An acidic protein surface poses an awkward chemical problem. Its carboxylates are comfortable in water, and a binder that covers them must replace that water with well-placed charges and hydrogen bond donors. The target here, a SiaC family regulatory phosphoprotein domain-containing protein from Desulfobacterales, presents such a surface, and the binder is a nanobody.

Target sequence: MDNLNIQQTENSLAVSFNATSGVMRVEGVSYPEDPMVFFVSLKTWLRDYMAKIRGPLTLDLKLDYLNSSSTKCLLDFIETLEDYHNNGADVKINWYYDEDDDNIEEMGEDLAEDLSVPFNLIVC

Starting nanobody: DVQLQASGGGSVQAGGSLRLSCVASQNILIFKRLGWYRQVPGSQRERVALIHKGRIKIAGSVEGRFTISRDNAKNSIYLQMNNLKPEDSAVYYCRAYRGQEYWGQGTQVTVSS

The predicted pose of the binder on its target:
Amino acid sequence: MDNLNIQQTENSLAVSFNATSGVMRVEGVSYPEDPMVFFVSLKTWLRDYMAKIRGPLTLDLKLDYLNSSSTKCLLDFIETLEDYHNNGADVKINWYYDEDDDNIEEMGEDLAEDLSVPFNLIVC
Amino acid sequence: DVQLQASGGGSVQAGGSLRLSCVASQNILIFKRLGWYRQVPGSQRERVALIHKGRIKIAGSVEGRFTISRDNAKNSIYLQMNNLKPEDSAVYYCRAYRGQEYWGQGTQVTVSS
């Protein structure tokens, strides 16, 4: 299966998903008009990987800003990863945050408390 | 619902001191983060001081001059501001966070040279 690469824009995320390594990277800002449309590509790739490769997955998140609708889409994506992990797959999530960014750190801490999937908070 | 009541602002000459107080309507032990922020007109609010996981963070611009503390029995947090400068003039807000943020109404601090 192919890798997924999406170039960042002023209001949408950069995406780099590697089928060989199982490393999924998502970076930047998200406040597009319809984040559900943007996330369809990410969800499709994830489901294809889980069906065809069934390998380990690492999600690297380095987010600068998410609006409410993008946050909901990201949470849905993360829930799919948690389900995969709960069914026996090797999954981890790395949440990168700037020490001065209270909102991103707070979001990561809340997710880490709510999720069963291994979740690492990494100051950068 | 959580209510925060900020007080202790006022006018002071440069070099002076003020102590801000913030009283919460609920036990402050439930919050993951407790802090003070300030805002001048036309600017974003900036963090001045934070208590998080038993650690204290102070903004570099006020380090050595400002101290944050709390009194769990009084459901209060405080900002002790010493050696005040005109650039410290702002509206000061207390903030509490536990999955949702709560803000005080603000208290004006005015420092004259």
């Amino acid at each position: 299966m192919d890798n997924l690469n999406i170039q960042q824009t002023e209001n949408s995320l950069a995406v780099s998903f590697n089928a060989t390594s199982g490393v999924m990277r998502v970076e930047g800002v998200s406040y597009p008009e319809d984040p559900m449309v943007f996330f369809v590509s990410l969800k499709t790739w994830l489901r294809d990987y889980m069906a065809k490769i069934r390998g380990p997955l690492t999600l690297d998140l380095k987010l600068d800003y998410l609006n409410s609708s993008s946050t909901k889409c990201l949470l849905d994506f993360i829930e799919t990863l948690e389900d995969y992990h709960n069914n026996g797959a090797d999954v981890k999530i790395n949440w990168y945050y700037d020490e001065d960014d209270d909102n991103i750190e707070e979001m990561g801490e809340d997710l880490a408390e709510d999720l069963s999937v291994p979740f690492n908070l990494i100051v950068c | 619902d959580v209510q925060l009541q900020a007080s202790g602002g006022g006018s002071v000459q440069a070099g002076g001191s003020l102590r801000l107080s913030c009283v919460a309507s609920q036990n402050i032990l439930i919050f993951k983060r407790l802090g003070w922020y300030r805002q001048v007109p036309g600017s974003q609010r900036e963090r001045v001081a934070l208590i998080h996981k038993g650690r204290i963070k102070i903004a570099g611009s006020v380090e050595g001059r400002f101290t944050i503390s709390r009194d769990n029995a009084k459901n209060s947090i405080y900002l002790q501001m010493n050696n005040l400068k005109p650039e410290d003039s702002a509206v000061y807000y207390c903030r509490a966070y536990r999955g949702q943020e709560y803000w005080g109404q603000g208290t004006q601090v005015t420092v004259s040279s």

Residues are numbered sequentially along each chain, not by an antibody scheme. All structures, and all verdicts on whether binding rises, falls or holds steady, come from computation rather than measurement.

The site runs along a helical stretch of the target from Asp102 to Glu113, beside the loop residues Glu99 and Asp100. The nanobody meets it with all three CDRs and with framework residues Tyr37 and Arg47, which both contact target Asp102. Each variant is made from the incumbent, the best design so far, and compared with it.

The first variant is R33M, in CDR1. Arg33 forms salt bridges with target Asp102, Glu105, Glu106 and Glu109 and lies against Glu105 and Glu106. Predicted affinity decreases sharply, and the variant cannot be placed on the target with confidence. Methionine keeps much of arginine's bulk but plausibly offers the surrounding carboxylates nothing in return for the water it displaces.

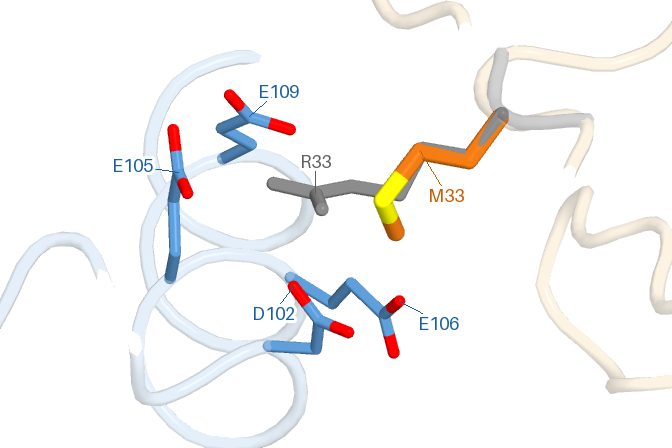
R33M overlaid on the incumbent's pose, with the old side chain in gray, the new one in orange, and target Asp102, Glu105, Glu106 and Glu109 in blue. Only one of the repeated predictions is pictured each time, with dashes for its possible hydrogen bonds; some don't hold up in repeat predictions, and the text doesn't count them.

R33N replaces the same salt-bridging arginine with a shorter, neutral amide. The result is a large decrease in predicted affinity, with no reliable pose. Asparagine can donate hydrogen bonds, so polarity alone does not seem to be enough here.

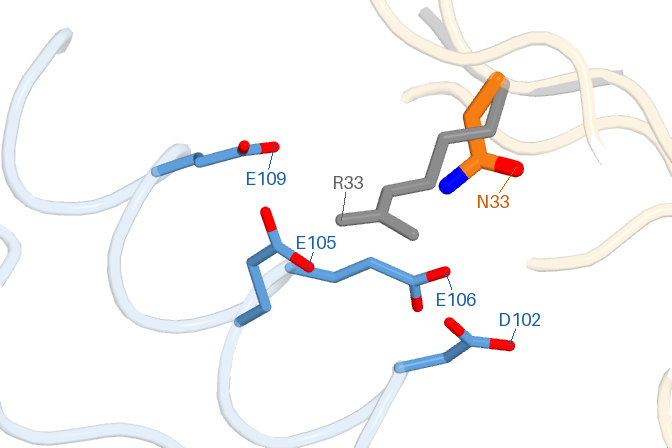
R33N overlaid on the incumbent's pose, with target Asp102, Glu105, Glu106 and Glu109.

R33E reverses the charge that Arg33 holds among those acids. Predicted affinity decreases steeply, and the binding mode is uncertain. Repulsion between the new carboxylate and the target's is the natural explanation.

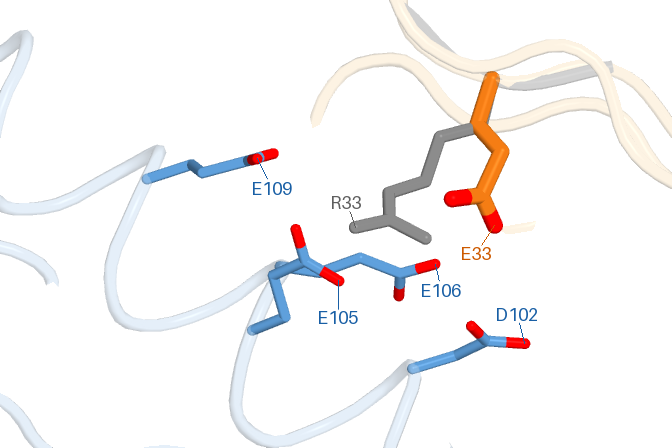
R33E overlaid on the incumbent's pose, with target Asp102, Glu105, Glu106 and Glu109.

H52K/K57I alters CDR2, where His52 hydrogen-bonds to target Glu109 and Lys57 pairs with target Glu99. Predicted affinity decreases, and no dependable pose emerges. Lysine may not reproduce the histidine's geometry, and isoleucine cannot form a salt bridge, but the two effects cannot be separated.

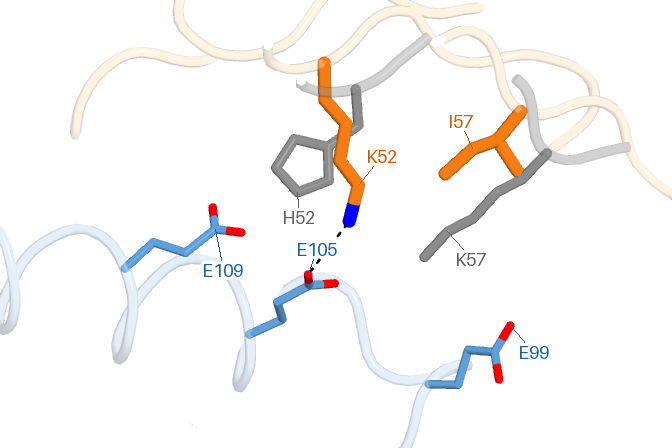
H52K/K57I, shown with target Glu99, Glu105 and Glu109.

Y97K/G99L moves to CDR3. Tyr97 rests against target Glu106 and Asp110 and hydrogen-bonds to the latter, while the nanobody's Gly99 only grazes Asp110. A large decrease in predicted affinity follows, and the complex is poorly defined. Losing the ring or crowding the loop with leucine could each be responsible; either way, an added positive charge does not make up for it.

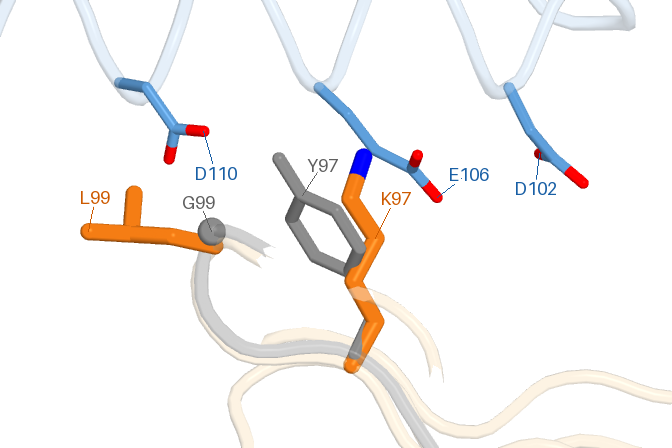
Y97K/G99L overlaid on the incumbent's pose, with target Asp102, Glu106 and Asp110.

Y97L changes only the tyrosine that lies on target Glu106 and Asp110. Predicted affinity decreases greatly, again without a trustworthy pose. Leucine has neither the flat ring nor the hydroxyl, which suggests that hydrophobic bulk is an inadequate replacement.

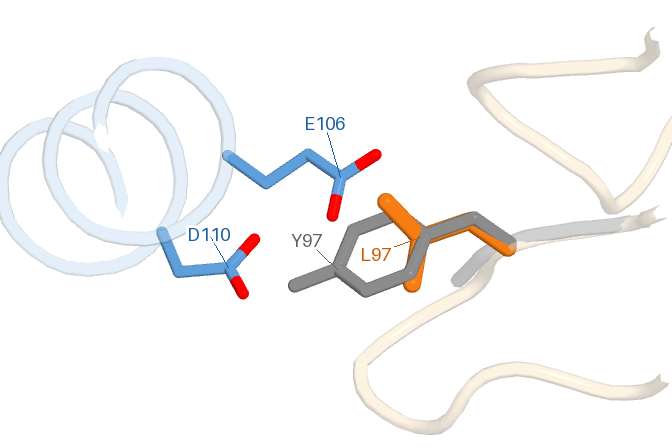
Y97L overlaid on the incumbent's pose, with target Glu106 and Asp110.

R33N/R95I replaces both Arg33, with its network of salt bridges, and CDR3's Arg95, which also pairs with target Glu106. Predicted affinity decreases heavily, and the pose is unresolved. Since R33N alone already causes a large drop, this variant says little about Arg95.

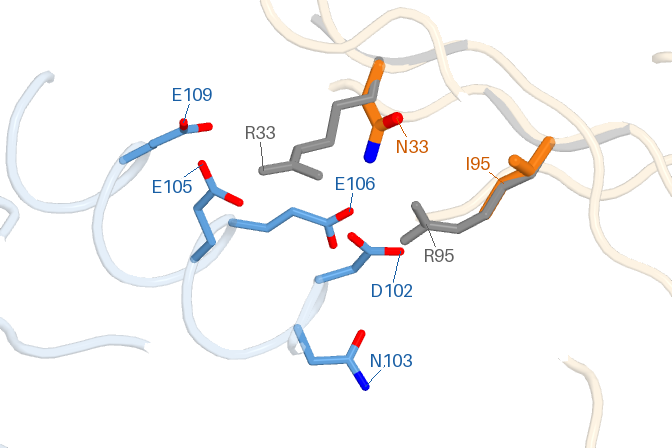
R33N/R95I overlaid on the incumbent's pose, with target Asp102, Asn103, Glu105, Glu106 and Glu109.

R33S puts a small hydroxyl side chain in place of the arginine that bridges target Asp102, Glu105, Glu106 and Glu109. Predicted affinity increases, and this variant becomes the incumbent. Ser33 hydrogen-bonds to target Glu106, and new contacts appear elsewhere: the nanobody's Leu50 settles against Asp102, its Lys53 pairs with Glu113, and its Lys57 pairs with Asp102. Serine may be small enough to let the surfaces seat differently while still satisfying Glu106. On that reading, methionine, asparagine and glutamate give up arginine's salt bridges without providing the same fit.

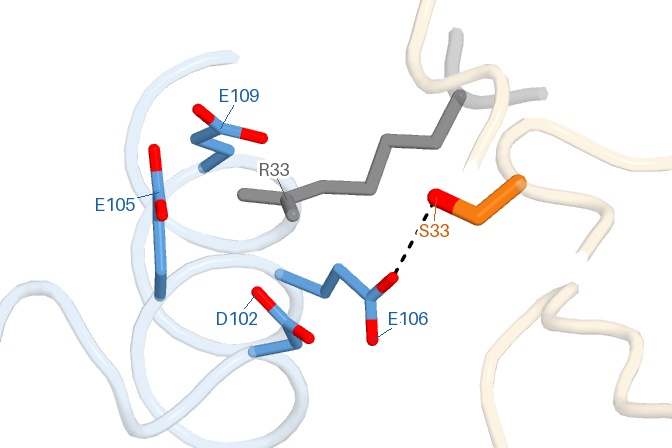
R33S, shown with target Asp102, Glu105, Glu106 and Glu109.

With Ser33 in place, H52N exchanges the histidine that hydrogen-bonds to target Glu109 for an amide. Predicted affinity decreases sharply, and no convincing pose is found. Asparagine can mimic some of histidine's hydrogen bonding, so the ring's shape or reach probably matters too.

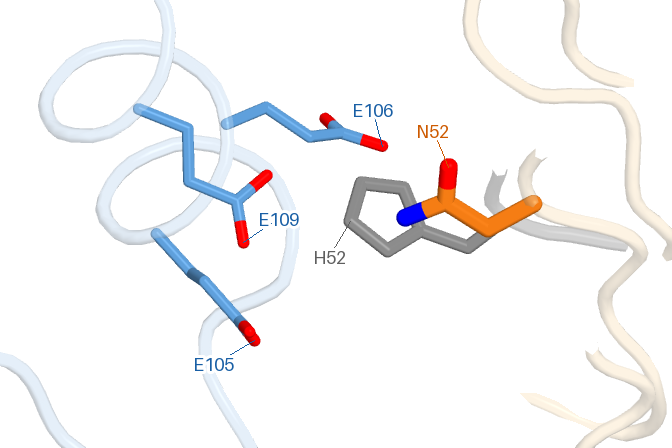
H52N overlaid on the incumbent's pose, with target Glu105, Glu106 and Glu109.

Y97F removes just the hydroxyl from Tyr97, which still contacts target Glu106 and hydrogen-bonds to Asp110. The decrease in predicted affinity is large, and the placement is doubtful. Together with Y97L, this suggests that a wholly nonpolar side chain sits badly in these polar surroundings, even when the ring is kept.

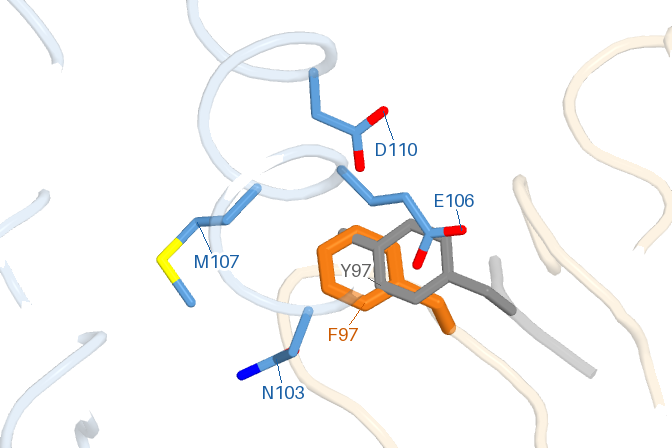
Y97F, shown with target Asn103, Glu106, Met107 and Asp110.

L50H changes the CDR2 leucine that now rests on target Asp102. Predicted affinity decreases markedly, with no secure pose. Although histidine might seem a better partner for an aspartate, its rigid ring may not fit the space that leucine fills.

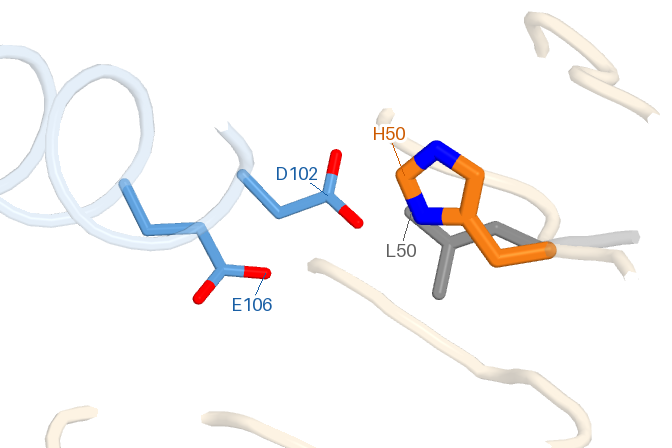
L50H, shown with target Asp102 and Glu106.

K32R keeps the positive charge at a CDR1 position where lysine forms salt bridges with target Asp110 and Glu113. Predicted affinity increases, and Arg32 is carried forward alongside Ser33. The arginine retains those partners, adds a salt bridge to Glu109, and lies against Glu106, Glu109 and Asp110. The nanobody's His52 also gains contact with target Glu105 and its Tyr97 hydrogen-bonds to the backbone of target Met107, while Lys53 loses its pairing with Glu113. The broad guanidinium group probably spans neighboring carboxylates better than lysine's single amine does.

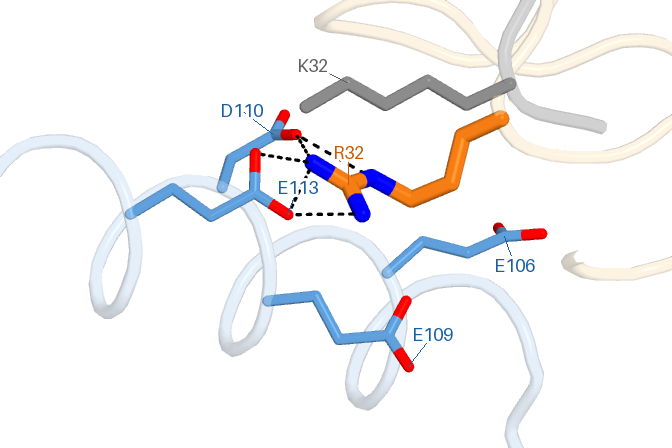
K32R, shown with target Glu106, Glu109, Asp110 and Glu113.

R55K/R98Y changes one arginine in CDR2 and another in CDR3, neither of which touches the target consistently. Predicted affinity increases, so both substitutions join the incumbent. Lys55 and Tyr98 make no lasting contact either, and Tyr97 loses its hydrogen bond and packing with target Asp110. The contacts do not explain the gain, and neither substitution can be credited alone. That particular hydrogen bond appears dispensable in this design, so Tyr97's hydroxyl may matter more generally for its polarity.

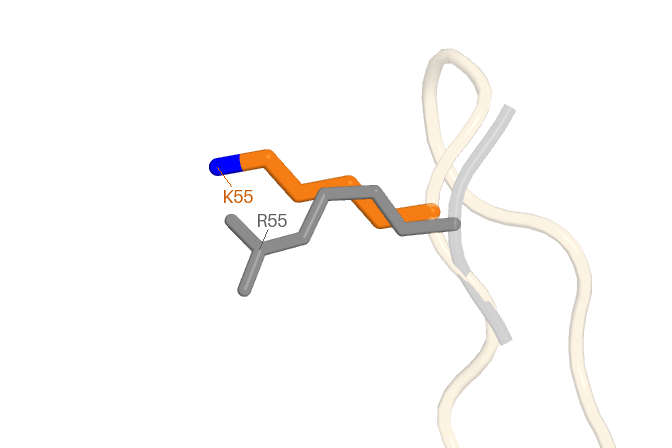
R55K, with no target residue near enough to be drawn.

S33R restores the original arginine in place of the serine that hydrogen-bonds to target Glu106. Predicted affinity decreases greatly. Arg33 recovers its salt bridges with target Asp102, Glu105, Glu106 and Glu109, and Tyr97 returns to Asp110. However, the nanobody's Arg32, Leu50 and His52 lose their close packing with target Glu106, Asp102 and Glu105, respectively. This supports the inference that a long side chain at 33 makes its own contacts at the expense of its neighbors' fit.

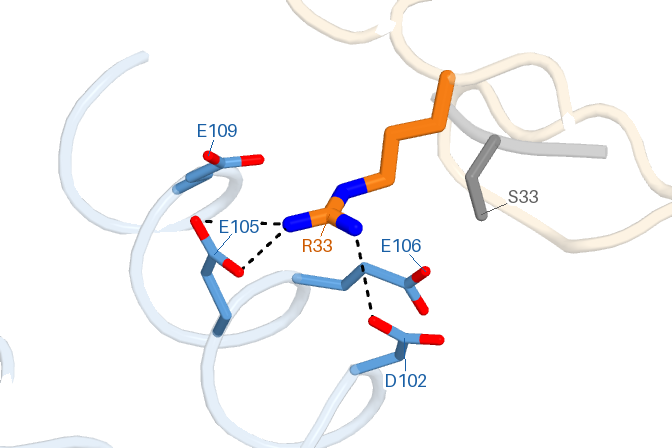
S33R, shown with target Asp102, Glu105, Glu106 and Glu109.

R32E reverses the charge of the arginine that lies on target Glu106 and pairs with Glu109, Asp110 and Glu113. Predicted affinity decreases steeply, and the model cannot settle on a pose. Glutamate presumably turns attraction into repulsion, consistent with lysine being workable here and arginine preferred.

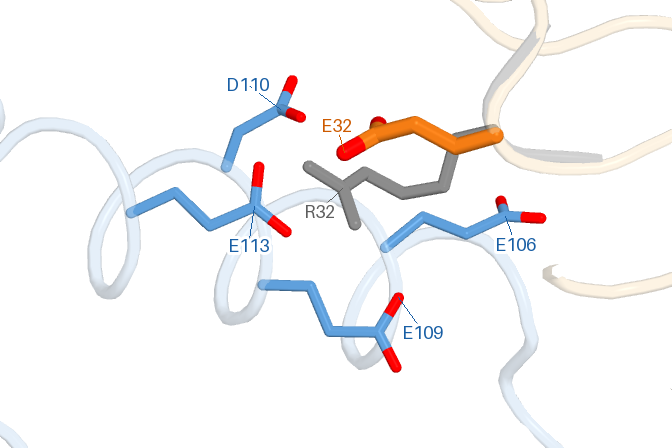
R32E overlaid on the incumbent's pose, with target Glu106, Glu109, Asp110 and Glu113.

L50H is now applied to the incumbent carrying Arg32, Lys55 and Tyr98, in which Leu50 still rests on target Asp102. Once more there is a large decrease in predicted affinity. His50 makes only glancing contact with Asp102, and the nanobody's Lys57 loses its salt bridges to target Asp102 and Glu105. Leucine's shape may therefore help seat this part of CDR2 so that the lysine can reach its partners.

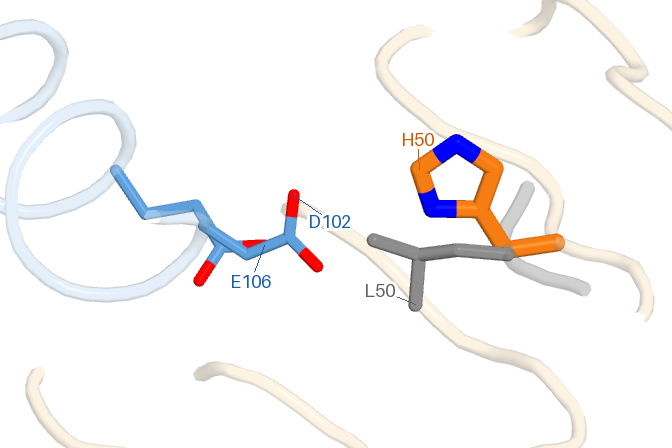
L50H, shown with target Asp102 and Glu106.

The best design overall is K32R/R33S/R55K/R98Y. Its predicted affinity is far higher than that of the starting nanobody, and its interface is modelled with confidence.

Final nanobody: DVQLQASGGGSVQAGGSLRLSCVASQNILIFRSLGWYRQVPGSQRERVALIHKGKIKIAGSVEGRFTISRDNAKNSIYLQMNNLKPEDSAVYYCRAYYGQEYWGQGTQVTVSS

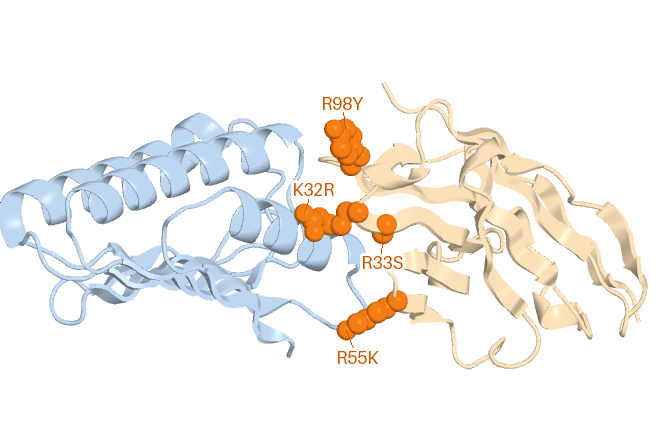
The whole final complex, with the target in pale blue, the nanobody in pale orange, and side chains that differ from the start as orange spheres.

For this target, the predictions favor positive charge that fits the acidic helix, rather than as much positive charge as possible. They favor arginine at nanobody position 32, spanning target Glu109, Asp110 and Glu113, beside a small serine at 33 that hydrogen-bonds to Glu106. They also favor keeping Leu50 against target Asp102, His52 against Glu105 and Glu109, and Tyr97, with both ring and hydroxyl, against Glu106. Lys55 and Tyr98 are favored as a pair, for reasons that remain unclear.

The rest of the modelled interface is worth preserving, though none of it is tested singly. The nanobody's Tyr37 and Arg47 hold target Asp102, with Arg47 also reaching Asp100. Its Lys53 pairs with target Glu109, Lys57 with Asp102 and Glu105, and Arg95 with Glu106, while its Glu101 rests against target Asn103.

The predictions argue against acids at nanobody positions 32 and 33, against methionine, asparagine or a return to arginine at 33, and against histidine at 50, asparagine at 52, and leucine or phenylalanine at 97. Above all, they favor judging a side chain by the fit it allows its neighbors as well as by its own salt bridges.